The target is a HIT domain-containing protein from Candidatus Levybacteria.

Target sequence: MRCDICLSNSGKKRISPGKQIYNGKFWLIEHAYPSKIKGWLVIVLKKHKNVLHDLTPEEFKELSMLQHKTSILLKNEFDCKKEYIACFSEKKHYQHIHFHIIPVAKNLSDNNLGPNLFFLGGKLLPQKEIINICSRLNKNIRT

Starting minibinder: MKKKKVSREDLLKAAKKSLEIFKKTGDIVSLSSFASEKQIENEELKKIFYKVKAKQAMIALENAYSPDKEETVKELKEVIDELR

In silico complex, binder last:
């Protein structure tokens, strides 16, 4: 069965228009696409696995370190008031395990908190802006 | 939003409009853009309202790393079926 995340990981059909922000032992980090939120990141498992109970302890160890590292990165780069983490891998061809980490802007109204964040009306980020964000975060995640 | 009650048919119309907006713009619009829970007095309809909103939220979240427009349209059509 086709996995579009595997195609993206291999470079055959990239989902994100920007470069990989992080290329680790078990996980990649990319910017979400399409997205209305600068710094909406996705921590993507390199191996094709569809369920969390198939992950190894070492894969979970790296994931935990990356979730902490990216939460600090997002605070420093976007001055968010908090971060949401979610993993819902149910869409056909996209069931390959990946974790969202989403910065919540300081001045976001209460009506847009929680799951309402995903509905924000507004303009999708231009691909050029996502490309620039990815280059910046790629440089800054290493320091 | 005065005292106007929202019916099951009103929510169905809103969900269909949300699908059309997605087809035209790529934006997934919540049922909350068309109605509030306070306009729904029937408890069973209120449960359906929340169920549909939750499904839309999951679709919107996943759409941020799954740019398959046809699959998203299929998912949004299934959400409309909850209101039929």

All structures and binding outcomes here were computed, not measured.

## Variant 1

The first swaps were V29N+Q56Y+E71R. In the starting binder, our initial template, V29 grazed target F119, Q56 packed against it, and E71 lay against target K91 and K92. Under these swaps, predicted binding was far worse. N29 hydrogen-bonded to target K36 and the G122 backbone, and Y56 stayed on F119, but R71 hardly reached K91, and binder S66 lost a hydrogen bond to that lysine. Arginine may have been unwelcome beside two lysines.

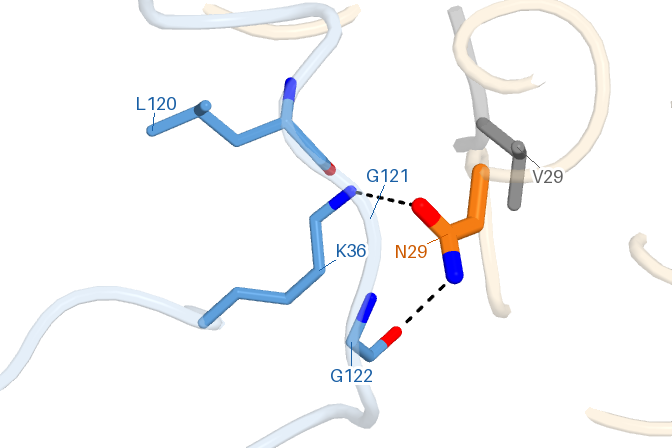
V29N near target K36, G121 and G122, with the old binder laid onto the new pose (old side chain gray, new orange, target blue). Throughout, dashed lines are the polar contacts of just the one model drawn; a bond that most other predictions lack is treated as absent in the text.

## Variant 2

Next came L61M+E62K+E71H. L61 sat among target W40, A86, F88, H100 and F118, E62 hydrogen-bonded to the target's E90 and K91 backbone, and E71 touched K91 and K92. The predicted outcome was a large loss of binding. The complex could not be modelled reliably, so there were no new contacts to interpret.

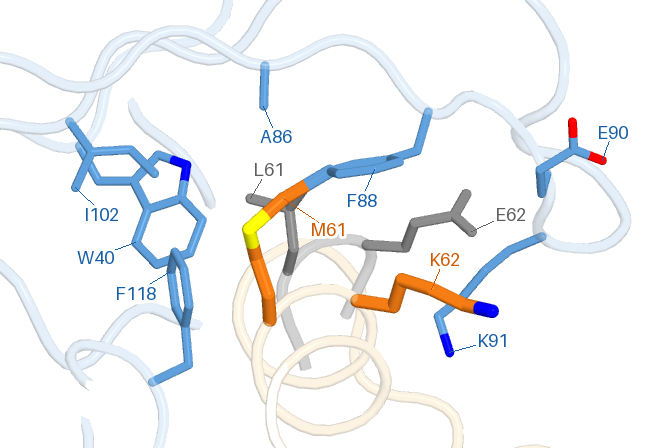
L61M+E62K with target W40, F88, E90, K91 and F118.

## Variant 3

In A60I+D68S+K77E, the old A60 touched target F118 and F119, D68 rested on target Y94 near the like-charged D4, and K77 had no lasting contact. Modelled binding was stronger, and this became the template. I60 met both phenylalanines, S68 only brushed the target, and E77 stayed clear. Binder E75 gained a salt bridge to target K91, while binder K53 took over from I28 and Q56 on F119. More hydrophobic bulk and better charge pairing may both have helped.

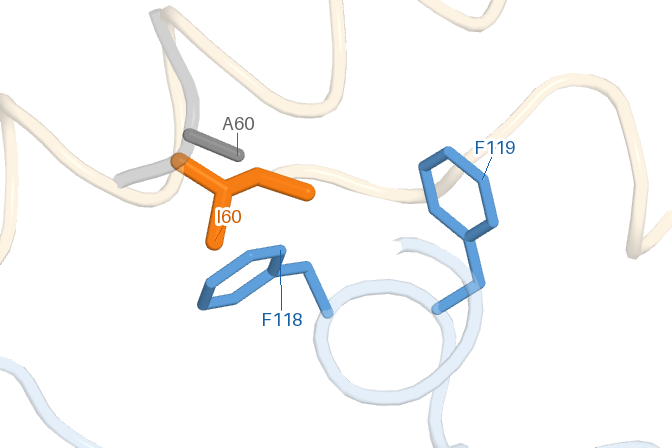
A60I beside target F118 and F119.

## Variant 4

E62D+E71D shortened two glutamates. E62 had touched target F88 and bonded to the E90 and K91 backbone, while E71 lay along target K91 and K92. The interface was predicted to weaken. Both aspartates made only glancing contact, suggesting that the same charge was not enough without glutamate's reach.

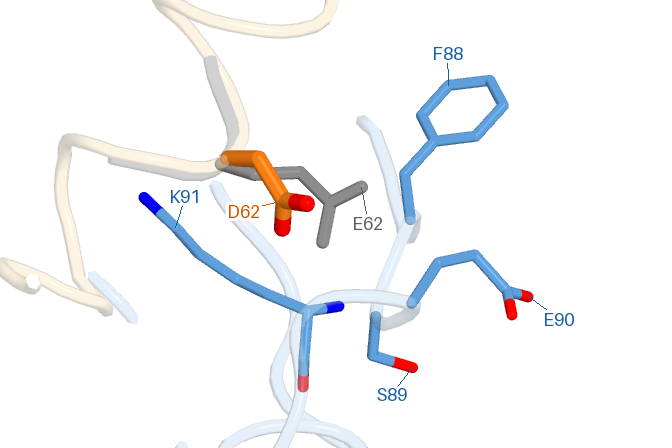
E62D beside target F88, S89, E90 and K91.

## Variant 5

D27S+L61A+E62M altered the salt-bridge partner of target K36, the leucine in the target's aromatic pocket, and the glutamate on its E90–K91 backbone. Put simply, this binder was expected to stick much less tightly. The salt bridge vanished, A61 reached only target F118, and M62 touched target F88 and E90 without hydrogen bonding. An underfilled pocket and lost polar anchors were both plausible causes.

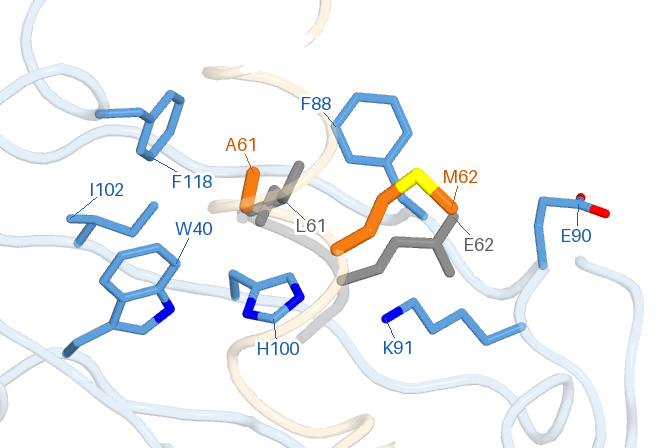
L61A+E62M among target W40, F88, E90, H100 and F118.

## Variant 6

Before K53Y+M58Q+Y65H, K53 touched target F119 and M58 target F88. Y65 nestled among target I5, I15, V42, V44 and H98, hydrogen-bonding to E30. With these swaps, computed binding was far worse. Y53 added hydrogen bonds to target N116, but Q58 left F88 and H65 lost E30. Those losses probably outweighed the additions.

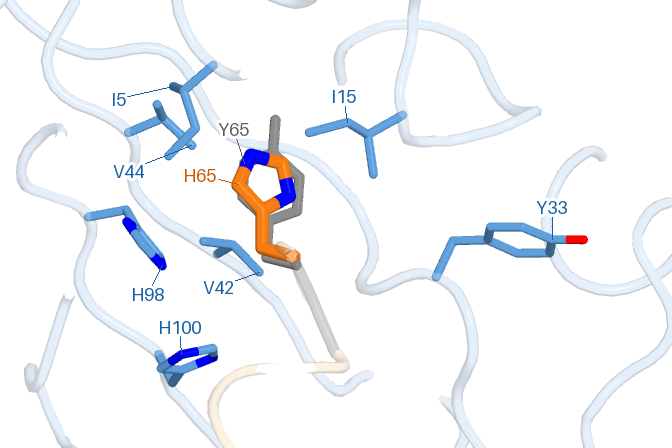
Y65H among target I5, I15, V42, V44 and H98.

## Variant 7

A64L+Y65E+E75Q followed. A64 lay against target W40, its backbone bonded to that of Y33; Y65 reached target E30, and E75 paired with target K91. The computed result was a severe loss of binding. No dependable pose emerged, though a carboxylate would presumably fit poorly in a largely hydrophobic pocket already holding E30.

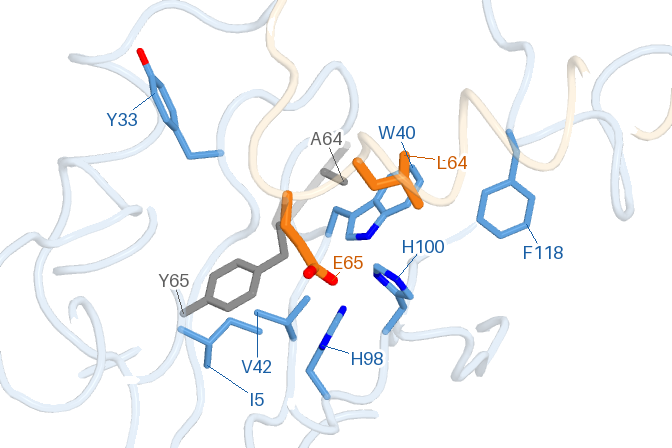
A64L+Y65E with target Y33, W40, V42 and H98.

## Variant 8

A64S+S68N changed the alanine against target W40 and a serine that skimmed target K91 and Y94. Predicted binding afterwards was about the same, and the template was kept. S64 preserved alanine's contacts, probably because it was also small. N68 bonded to the target K92 backbone, but binder S66 lost its backbone bond to K91 and binder I60 slipped off F119, perhaps an even trade.

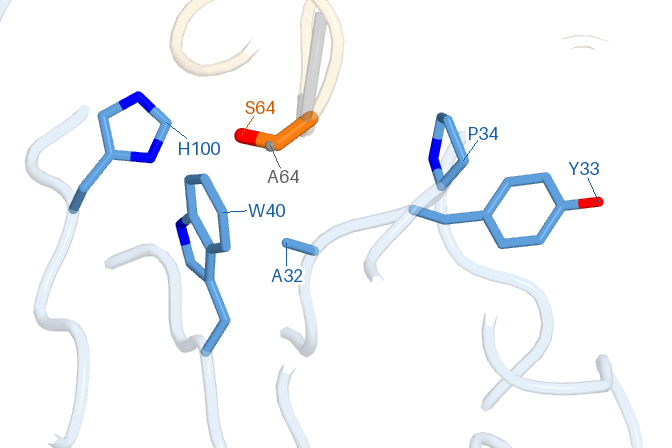
A64S beside target Y33, P34 and W40.

## Variant 9

L61M+A64P replaced the leucine among target W40, F88, H100 and F118 and the alanine bonded to target Y33. The modelled interface became weaker. M61 kept only F88 and F118. P64 touched target P34 and W40, while the backbone bond to Y33 passed to binder Y65, and binder E75 lost its salt bridge. Proline's rigid ring may have shifted how this helix end was seated.

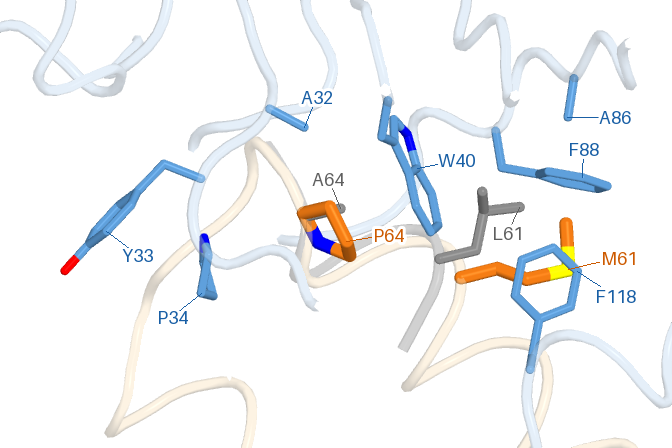
L61M+A64P with target Y33, P34, W40, F88 and F118.

## Variant 10

L61I+Y65H changed both pocket residues, whose partners included target F88 for L61 and target E30 for Y65. In short, the binder was predicted to hold less tightly. I61 lost F88 and H65 lost E30, though their other contacts survived; binder E75 again lost its salt bridge. Shape and reach seemed to matter even between similar side chains.

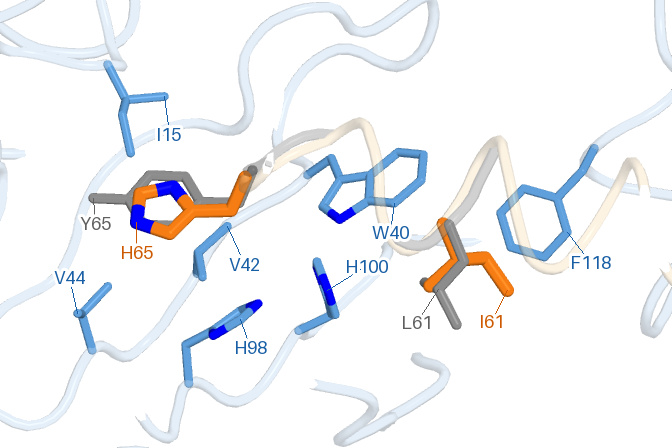
L61I+Y65H among target I15, W40, V42, H98 and F118.

## Variant 11

In S30A+L61I+A64L, the outgoing S30 touched target F119, L61 filled the aromatic pocket, and A64 met target Y33 and W40. Under these swaps, modelled binding was much worse. Yet all those contacts persisted, and L64 added target A32 and S35. The contacts did not explain the drop, though crowding around L64 was possible.

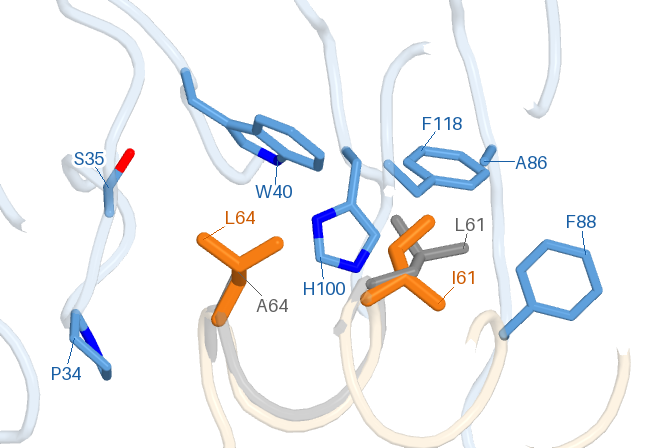
L61I+A64L with target S35, W40, F88, H100 and F118.

## Variant 12

A64P+P67F replaced the alanine beside target W40 and the proline resting on target I15 and Y94. The outcome was a large predicted loss of binding. P64 kept alanine's contacts, including the Y33 bond, but F67 left both partners for target P34, and binder Y65 lost its hydrogen bond to target E30. Changes on either side of the tyrosine may have unsettled it.

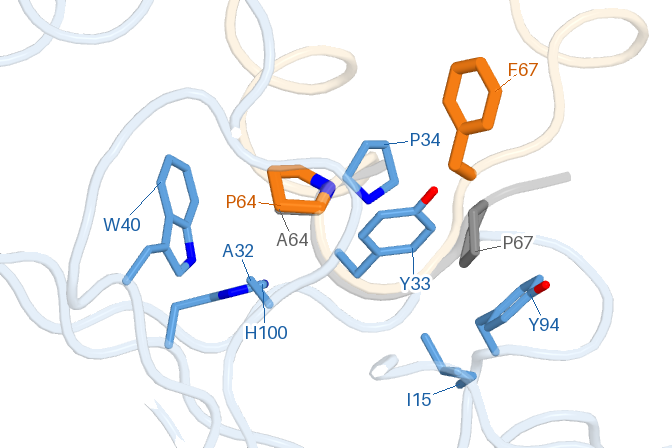
A64P+P67F with target I15, Y33, P34, W40 and Y94.

## Variant 13

Before K53S+S66A+E75K, K53 touched target F119, S66 met target K91 and Y94, and E75 formed a salt bridge with K91. Computed binding afterwards was far weaker. S53 and A66 retained their predecessors' contacts, whereas K75 made none that lasted. Charge reversal beside K91 was the likeliest cause, although it was not tested alone.

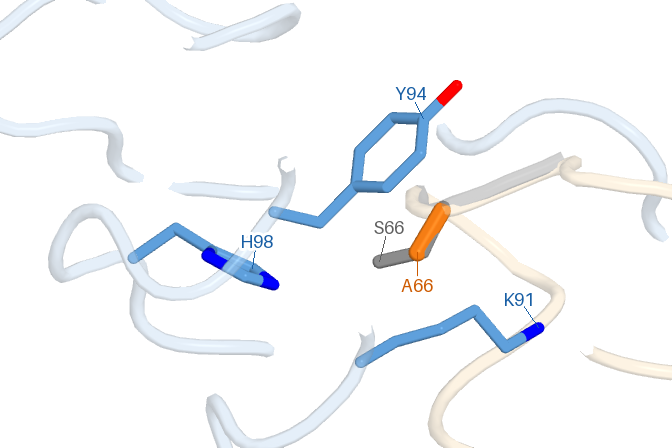
S66A beside target K91, Y94 and H98.

## Variant 14

E62R+Y65H changed the residues hydrogen-bonded to the target's E90–K91 backbone and to its E30, respectively. The interface was predicted to become much weaker. R62 formed a salt bridge with E90 but gave up the backbone bonds. H65 touched E30 without bonding and lost target I5 and V44. The new charge pair apparently could not compensate.

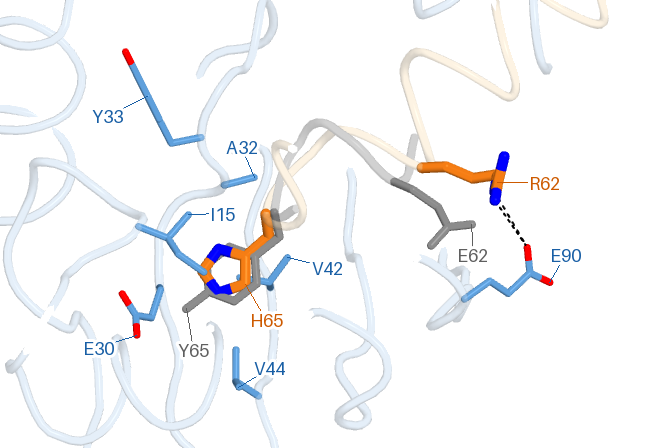
E62R+Y65H with target I15, E30, V42, V44 and E90.

## Variant 15

S30G+S68D replaced one serine lying on target F119 and another grazing target K91 and Y94. Put simply, the binder was expected to stick about as before, and the template stood. G30 scarcely met F119, but binder Q56 regained it, perhaps compensating. D68 again sat near target D4, with no evident net penalty.

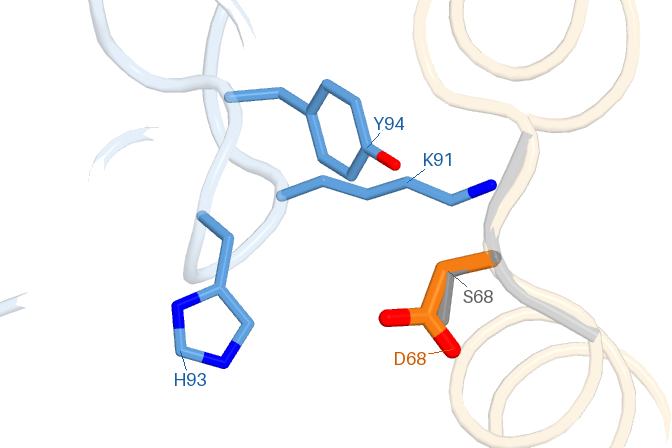
S68D near target K91, H93 and Y94.

## Variant 16

In S30G+N63H, the old S30 touched target F119 and N63 hydrogen-bonded to target K91. Under this pair, predicted binding was better, and it became the template. H63 settled against target P34, and binder Q56 again met F119 as G30 drew away. Since S30G had brought no net gain alongside S68D, packing of histidine against the proline ring was the more likely source.

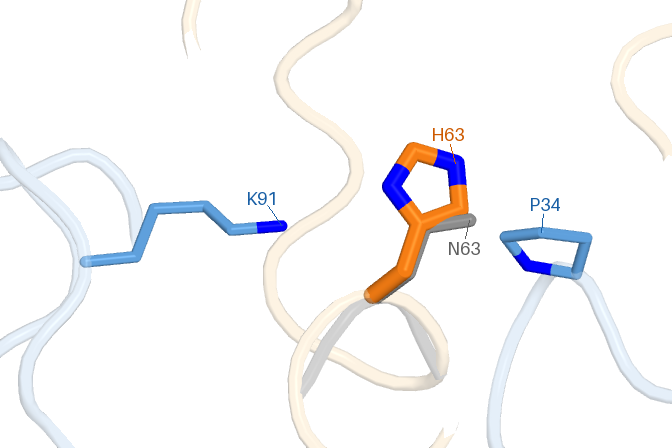
N63H with target P34 and K91.

## Variant 17

Y65A+E71D trimmed two side chains. In this template Y65 touched target I5, I15, E30, V42, V44 and H98, though without the E30 hydrogen bond, and E71 lay on target K91 and K92. The modelled outcome was a loss of binding. A65 reached only V42, and D71 merely brushed the lysines, so reduced packing at either site could have been responsible.

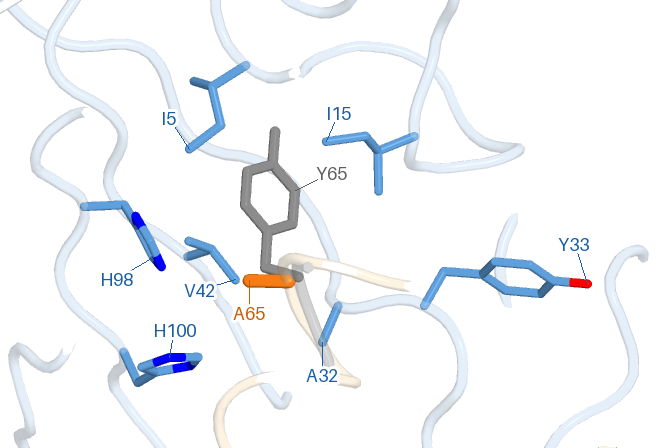
Y65A among target I5, I15, V42 and H98.

## Variant 18

Before Q56V+H63S+S68D, Q56 rested on target F119, H63 on target P34, and S68 lightly on target K91 and Y94. Binding after the swaps was predicted to be weaker. V56 kept F119 and D68 stayed peripheral, but S63 only grazed P34, consistent with a useful role for the histidine ring. Binder I60 and P67 also lost target F119 and I15, respectively.

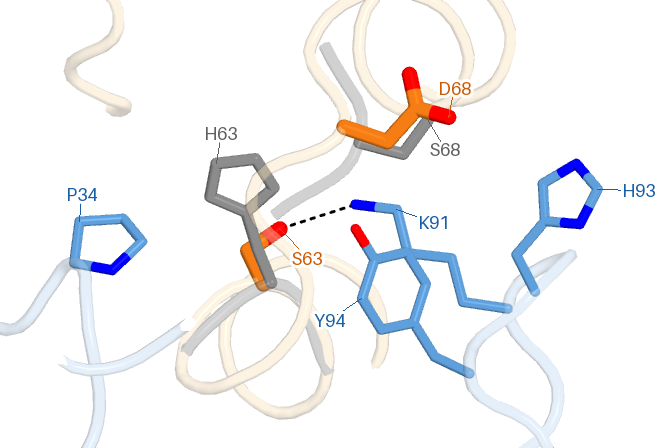
H63S+S68D near target P34, K91, H93 and Y94.

## Variant 19

D27L+E62W replaced the acids that paired with target K36 and bonded to the target's E90–K91 backbone. The computed interface became weaker. L27 lay against target K36 and L124, while W62 touched target F88 and E90 and bonded to the F88 backbone. Hydrophobic contact seemed a poor substitute for the original polar interactions.

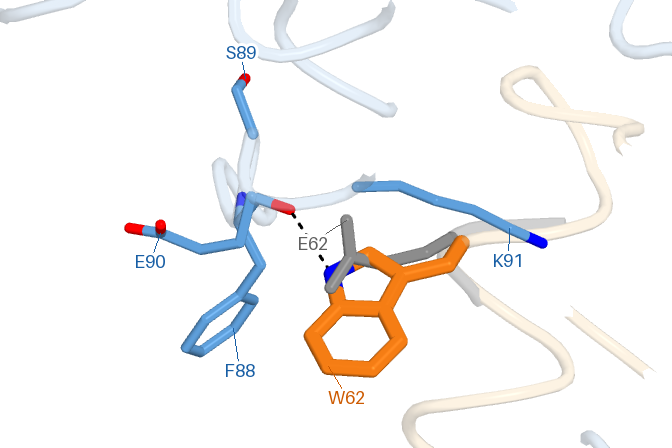
E62W beside target F88, S89, E90 and K91.

## What the target wants

The best design was variant 16, which carried S30G+A60I+N63H+D68S+K77E relative to the start. It was predicted to bind better than the starting binder, with a confidently modelled interface.

Final sequence: MKKKKVSREDLLKAAKKSLEIFKKTGDIVGLSSFASEKQIENEELKKIFYKVKAKQAMIILEHAYSPSKEETVKELEEVIDELR

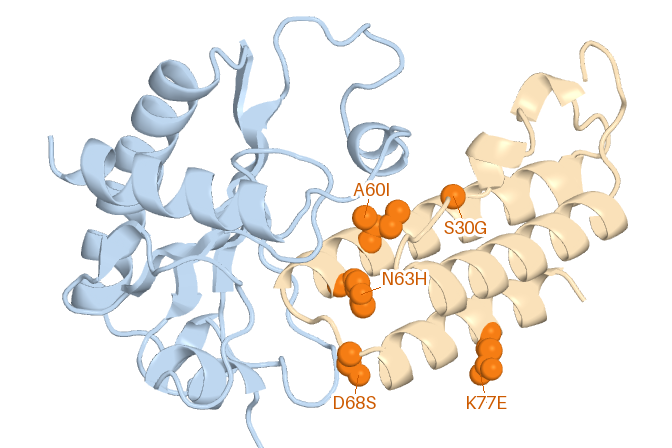
The whole final complex, with the target pale blue, the binder pale orange and side chains that differ from the start as orange spheres.

The predictions favored an interface built around the end of the binder's second helix, although swaps always came in groups, so individual preferences remained inferences. Binder L61 suited the pocket of target W40, F88, H100 and F118, and binder Y65 the one lined by target I5, I15, E30, V42, V44 and H98. Between them, position 64 did best small, as alanine or serine, with its backbone bonded to target Y33. The two gains included a larger hydrophobe, I60, against target F118 and F119, and a ring, H63, against target P34.

Around that core, the models favored acidic binder residues: E62 reaching the target's E90–K91 backbone, E71 and E75 beside target K91, and D27 paired with target K36. Binder positions 30 and 68 appeared more forgiving. The predictions argued against positive charge or shortened acids facing the target's K91 loop, leucine or proline at binder position 64, and any of the replacements tried for L61, E62 or Y65, even when new contacts formed elsewhere.